A surface crowded with charges is a difficult place to bind, because each polar group that gives up water needs a new partner. The site considered here, on a YhcH/YjgK/YiaL family protein from Phycisphaerales, mixed acidic and basic side chains with a few nonpolar ones across its strands and loops.

The target sequence, possibly a single domain: MIVDVLNRADYLKNLGPNFQTALAFLNKPRLDELEDDRYDLHGDDVFAIVQTYMTKPVDQRKWEAHKKYLDIQYIISGHEHIGYTQLSMVKPLVPYDAKKEIAFFKGEPGLGSFIPMKAGMFMVLGPQDAHMPSVTLTVPEEVRKIVVKVAVEPTVYPK

The starting 64-residue minibinder: MSVFIRRSNGERVRFNPDDVESIDVSDDGRTVTLRDANGKTYTFPSRRVRGFYQSQDPATVLLD

A model of the two together, with the target as the first chain:
């Protein structure tokens, strides 16, 4: 798991070409003018999802994890907390669904570190990371987010 | 803040996330079923589901 601000994210380029593609998208001007949709960046290996939602208290949220993609979760506007813990600390709740590319988990009360996220911040989450997005510790708030999906097993083309 | 199902022609059907109980894809991948909080069922046939992105409440479902 990585948490940082986008203007300090250049080191992510060292993780490979697909992270370079992701950062190029996130460095575009006027991200706040994007419609909520999917944006194809590089085949099925890199794509972005723009979403708008309301934050809710922890007791209305679930731990989730992915298998095929890493998340780069970037906050366009608003404030949320994203909960983080290791996947080994949670128990199965909803089995992995390959069509939805997600599994849900339950954890003991008080589990995890809840990181305040605001505009310009990002979090990188791999398949080993359990996360609980869209959390408020206070009142519900509207958040706009980009989730860039980066394939764990990128397509390898013949030379 | 919406649940939406978008077709390749750009048409969107929207739901308030608080009104959605579940969204499921059939085993053959040709049908999406949304059940609302009142037990009403909405069925969306397609050639295939091109994408399904649901994190907690919001969802984006892309149909061919």
């Amino acid at each position: 798991m990585i948490v940082d601000v986008l203007n300090r994210a250049d080191y992510l380029k060292n993780l490979g070409p697909n992270f370079q593609t992701a950062l190029a998208f996130l460095n575009k001007p006027r991200l706040d003018e994007l419609e909520d949709d999917r944006y194809d960046l590089h085949g099925d290996d890199v794509f972005a999802i723009v979403q708008t939602y309301m934050t809710k208290p922890v007791d209305q949220r679930k731990w989730e994890a992915h298998k095929k993609y890493l998340d780069i979760q970037y906050i366009i506007s608003g404030h949320e907390h994203i909960g983080y813990t290791q996947l080994s600390m949670v128990k199965p709740l909803v089995p992995y669904d390959a069509k939805k590319e997600i599994a849900f988990f339950k954890g003991e009360p008080g589990l995890g570190s809840f990181i305040p996220m605001k505009a310009g911040m990002f979090m990188v989450l791999g398949p080993q990371d359990a996360h609980m997005p869209s959390v408020t510790l206070t009142v519900p708030e509207e958040v706009r987010k980009i989730v860039v999906k980066v394939a764990v097993e990128p397509t390898v083309y013949p030379k | 803040m919406s649940v939406f199902i978008r077709r390749s022609n750009g048409e969107r059907v929207r739901f308030n996330p608080d009104d959605v109980e579940s969204i499921d894809v059939s085993d053959d991948g040709r049908t999406v079923t949304l059940r609302d909080a009142n037990g009403k069922t909405y069925t969306f046939p397609s050639r295939r589901v091109r994408g399904f992105y649901q994190s907690q409440d919001p969802a984006t479902v892309l149909l061919d």

Every structure and outcome below came from computational prediction, with no assay behind it. Each candidate carried binder mutations made on the incumbent, the best design so far, and was compared with it.

## Candidate 1: Y53V

Binder Y53, on strand 6, hydrogen-bonded to target R38 and rested against it and target F47 and I49. Valine was computed to be strongly unfavorable. No reliable complex emerged, probably because nothing in this setting compensated for the lost ring and hydroxyl.

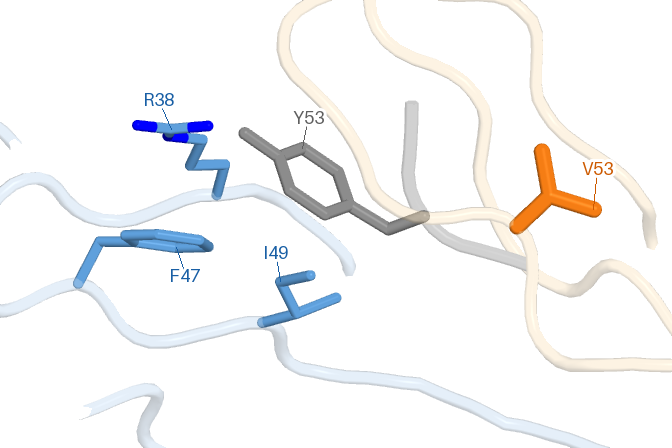
Y53V is shown near target R38, F47 and I49, with the old side chain gray, the new one orange and target residues blue. Throughout, dashed lines are the polar contacts of just the one model drawn; a bond that most other predictions lack is treated as absent in the text.

## Candidate 2: R6D

Binder R6, on strand 1, formed a salt bridge with target D37. Aspartate was predicted to diminish binding sharply. Its placement was uncertain, but charge reversal plausibly turned attraction into repulsion.

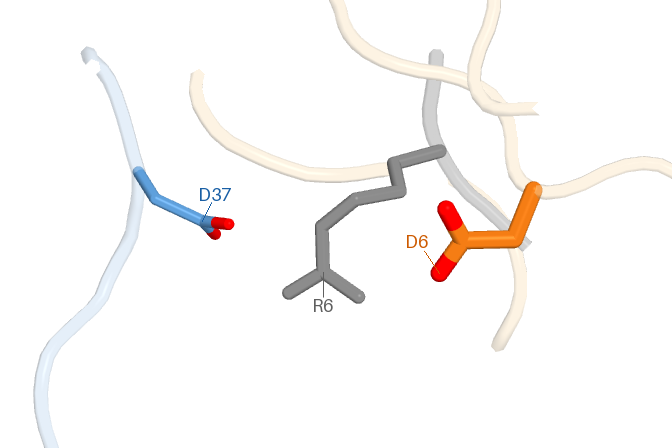
R6D is laid onto the earlier pose beside target D37.

## Candidate 3: F4Y, S26T, Y53R

Binder F4 lay against target D36, loop residue S26 grazed target K99, and binder Y53 met target R38, F47 and I49. The candidate was a much poorer predicted binder, with no dependable pose. Arginine might have repelled target R38, though no mutation was isolated.

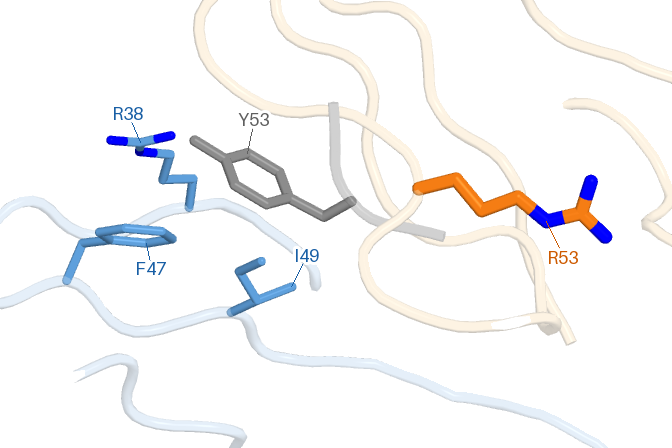
Y53R is shown with target R38, F47 and I49.

## Candidate 4: R12I, I23Q, S26E

Binder R12, on strand 2, paired with target E35 and D37. Binder I23 made a backbone hydrogen bond to target K100, and S26 brushed target K99. Together the mutations were expected to hurt greatly, and the model could not place the binder confidently. Losing the arginine's salt bridges was one possible cause.

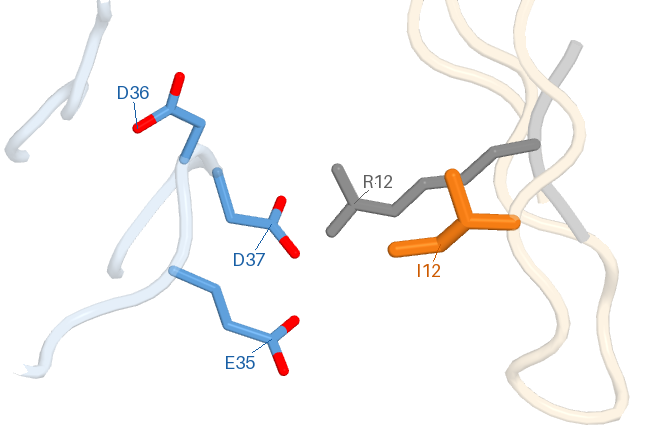
R12I is overlaid on the earlier pose near target E35, D36 and D37.

## Candidate 5: Q56A

Binder Q56 reached from a loop to target R61 and P133, hydrogen-bonding to target E64 and the K62 backbone. Alanine was computed to be highly unfavorable. The pose became uncertain, suggesting that the glutamine's amide served as an anchor.

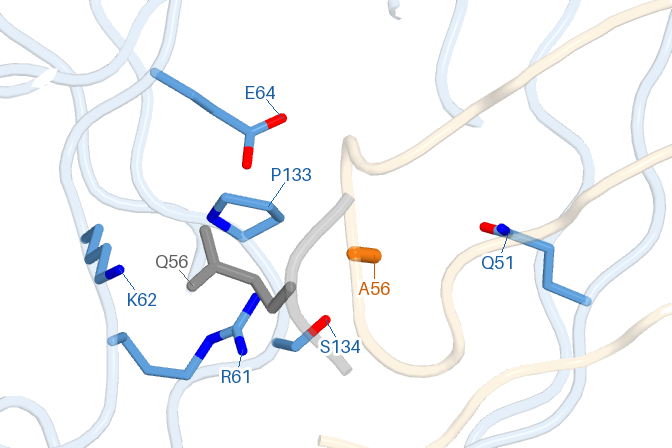
Q56A is shown among target R61, K62, E64 and P133.

## Candidate 6: P58A

Binder P58, on strand 7, leaned on target Y53. Alanine was predicted to boost binding, and this candidate became the incumbent. A58 only skimmed target Q51, but the pose shifted: binder M1, S2 and F4 gained contacts with target D36, Q51 and D37, respectively, while some others lapsed. Removing proline's backbone constraint may have allowed a better fit.

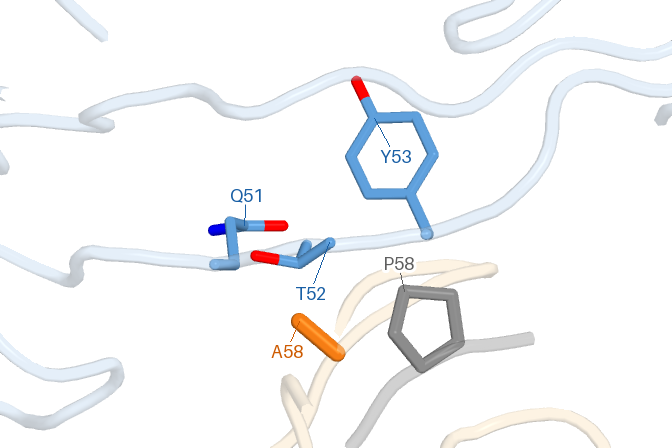
P58A is shown beside target Q51, T52 and Y53.

## Candidate 7: Y42H, G51E, F52V

Binder Y42 (strand 5) and G51 (strand 6) had no consistent target partners, while F52 lay against target K99 and K100. This was a poorer predicted binder. Binder E51 paired with target R38 but approached the like charge of target D44, V52 kept only K100, and H42 made no lasting contact. Repulsion or lost packing could have outweighed the new salt bridge.

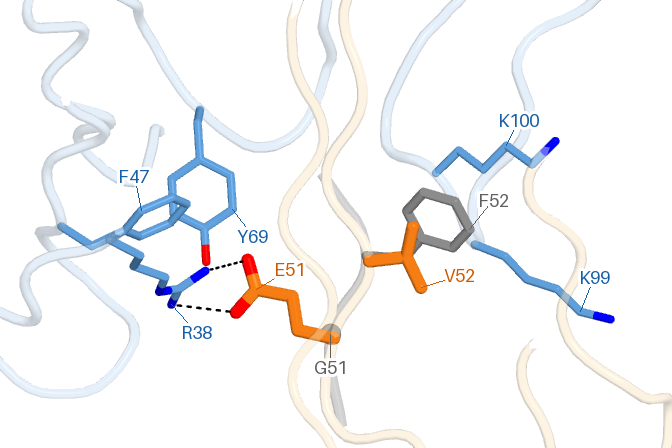
F52V and G51E are shown with target R38, K99 and K100.

## Candidate 8: F52M, D57G, L62Y

Binder F52 touched target K99 and K100, and L62, on strand 7, touched target R38. In the loop, binder D57 met target Y53, paired with R61 and hydrogen-bonded to S134. The set was expected to hurt badly. No trustworthy pose resulted; losing the aspartate's polar partners was a plausible but unisolated cause.

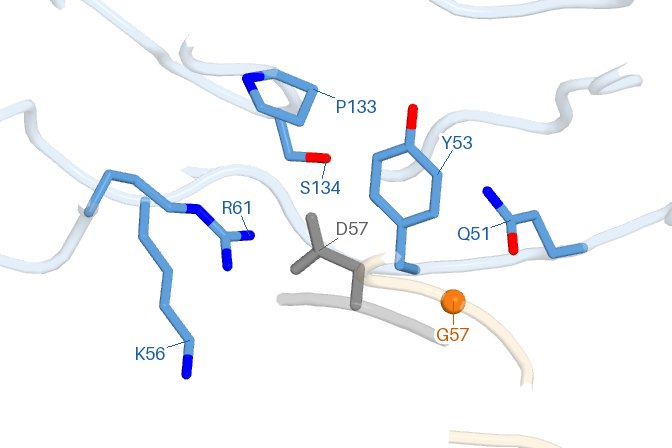
D57G is shown near target Y53, R61 and S134.

## Candidate 9: S22D, G51E, Y53V

Binder S22 (strand 3) and G51 lacked stable contacts, while binder Y53 now rested on target F47, Y69 and E101. The combination was computed to be favorable, and all three mutations were carried forward.

Binder E51 paired with target R38 and hydrogen-bonded to Y69, V53 retained target F47 and E101, and D22 had no regular partner. Binder R6 gained a salt bridge to target D40, and T60 engaged target R38 and I49. Y53V and G51E had each appeared in poorer candidates, so context evidently mattered. Perhaps valine left room for glutamate in the shifted pose.

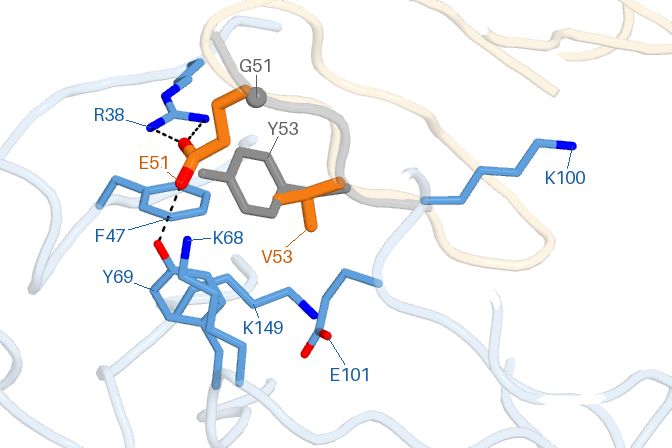
Y53V and G51E are shown with target R38, F47, Y69 and E101.

## Candidate 10: D24Q, V53I, Q56R

Binder D24 grazed target K100, and V53 touched target F47 and E101. Binder Q56 hydrogen-bonded to target K62 and E64 while contacting R61 and F104. Binding was predicted to diminish steeply, without a credible pose. Arginine may have suited the glutamine's niche poorly, although the other mutations could have contributed.

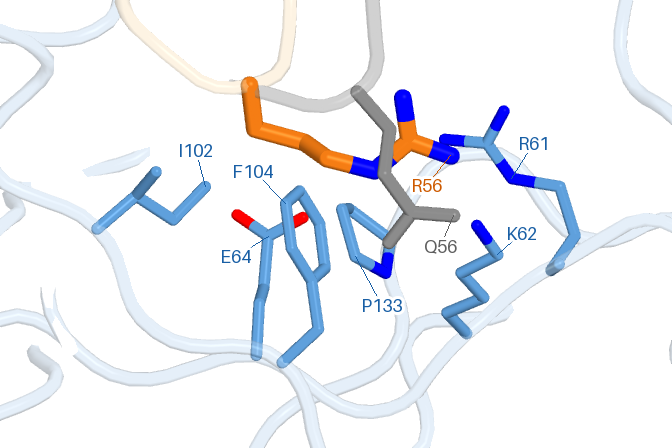
Q56R is shown among target R61, K62, E64 and F104.

## Candidate 11: D57F

Binder D57 held a salt bridge to target R61 and a hydrogen bond to S134. Phenylalanine gave a far poorer predicted binder. The arrangement was unresolved, but a nonpolar ring could supply neither bond, which likely explained the loss.

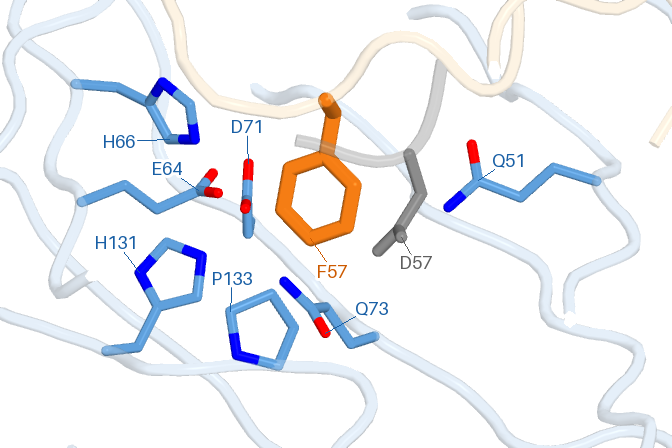
D57F is laid onto the earlier pose near target Q51, H131 and P133.

## Candidate 12: T60Y

Binder T60, on strand 7, hydrogen-bonded to target R38 and nestled against it and I49. Tyrosine was expected to hurt considerably. It still touched target R38 but lost the hydrogen bond and I49, while binder F4 lost target I49 and L62 lost target R38. The ring was probably too bulky.

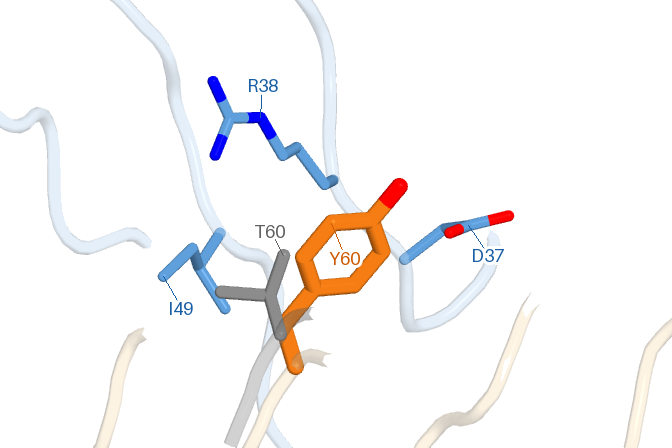
T60Y is shown with target D37, R38 and I49.

## Candidate 13: P17A

Binder P17, in a loop, had only glancing contact with target T52. Alanine was expected to help and entered the incumbent. A17 settled against target Y53, and binder Q54 gained contact with target I102. A less constrained loop may have seated itself more closely.

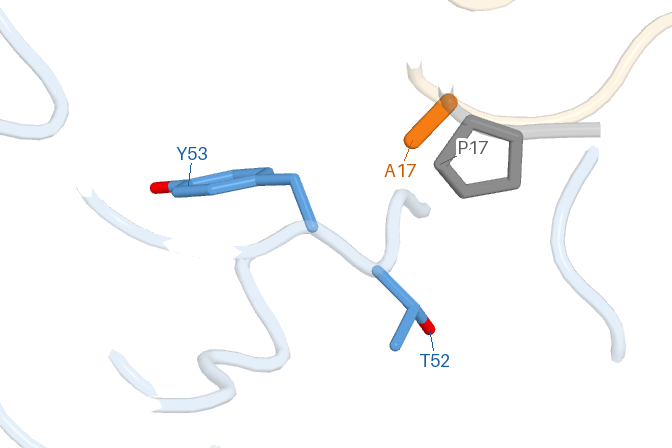
P17A is shown beside target T52 and Y53.

## Candidate 14: F52H, S55G, Q56D

Binder F52 touched target K100, S55 skimmed target E64, H66 and I102, and Q56 bonded to target K62 and E64. The trio was computed to be very unfavorable. Binder H52 touched target K99 and K100, and G55 stayed peripheral. Binder D56 found new partners, including target K145, but sat near acidic target E64 and D71. Repulsion and the lost amide bonds were likely contributors.

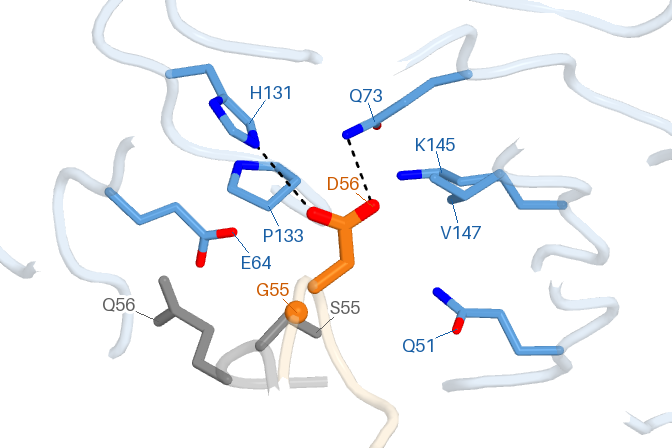
Q56D and S55G are shown near target E64, Q73, H131 and K145, with the old binder laid onto the new pose.

## Candidate 15: S2M

Binder S2, on strand 1, just reached target T52. Methionine was predicted to diminish binding. It contacted target D36, Q51 and T52, but binder R14, A17 and D18 lost target D36, Y53 and K56, respectively. The longer side chain may have displaced that stretch of the binder.

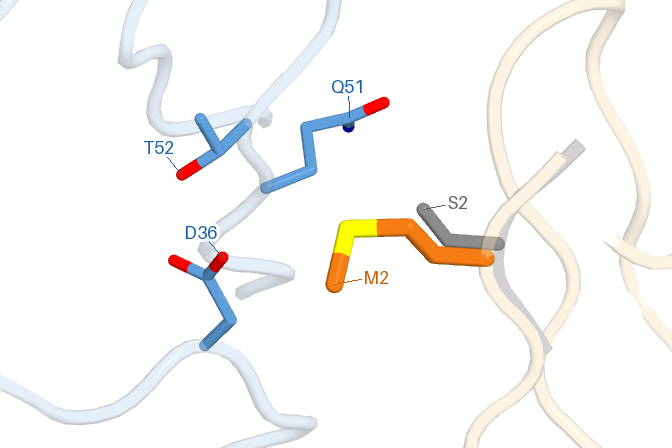
S2M is shown with target D36, Q51 and T52.

## Candidate 16: D57Y

Binder D57 still bonded to target R61 and S134. Tyrosine yielded a much poorer predicted binder. It lay against target Q51, Y53, P133 and S134 and hydrogen-bonded to K145, but the R61 salt bridge vanished, as did contacts from binder R14, A17 and D18. Extra packing apparently could not replace a small, well-placed acid.

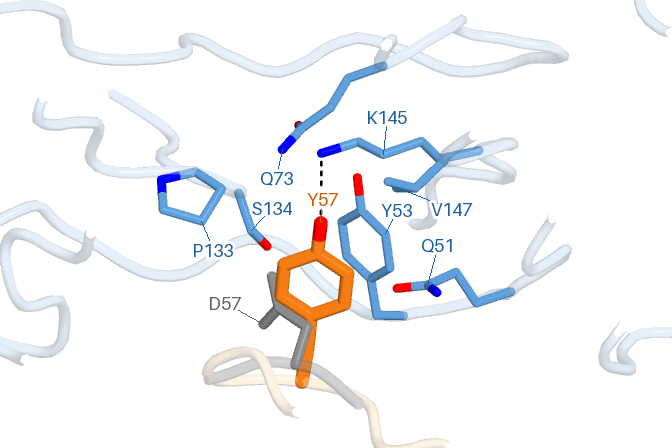
D57Y is shown among target Q51, Y53, P133, S134 and K145.

## Candidate 17: L62D

Binder L62 rested against target R38. Aspartate was computed to be roughly neutral, so the incumbent stayed. D62 scarcely reached that arginine and formed no salt bridge, suggesting that the leucine's contact was dispensable.

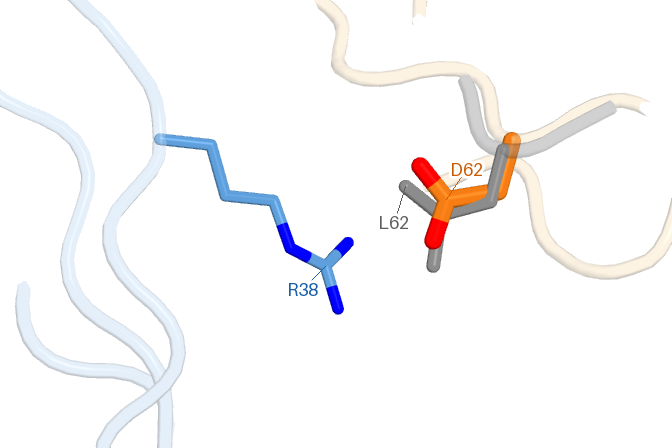
L62D is shown beside target R38.

## What this target wants

The best design was candidate 13, carrying P17A, S22D, G51E, Y53V and P58A. It was a far better predicted binder than the start, with a confidently modelled interface.

Its sequence: MSVFIRRSNGERVRFNADDVEDIDVSDDGRTVTLRDANGKTYTFPSRRVREFVQSQDAATVLLD

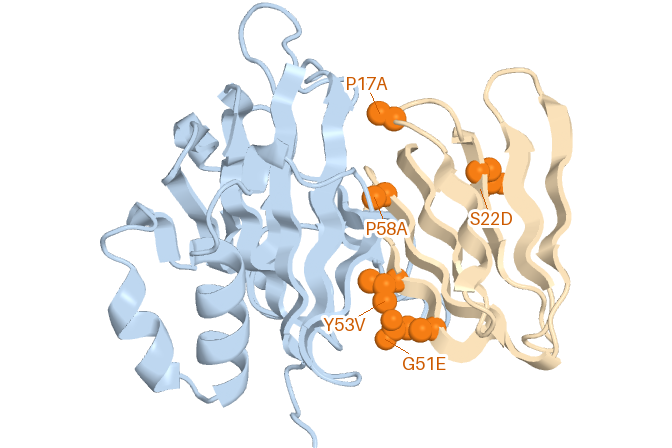
The whole final complex is shown with the target pale blue, the binder pale orange and the mutated side chains as orange spheres.

The predictions favored matching charges locally. Binder R6, R12 and R14 faced the target's acidic E35, D37 and D40, while binder D18, D24 and D27 met target K56, K100 and K99. Of these binder positions, only R6 was tested alone.

They also favored glutamine at binder position 56 for target K62 and E64, aspartate at 57 for target R61 and S134, and compact threonine at 60 for target R38 and I49. Binder E51 and V53 were favored in combination, facing target R38, Y69 and F47, and alanine was preferred to proline at binder positions 17 and 58.

They disfavored reversing the charge at binder position 6, replacing Q56 or D57, and adding bulk at positions 2 or 60. New contacts were a poor bargain when they cost well-matched polar bonds.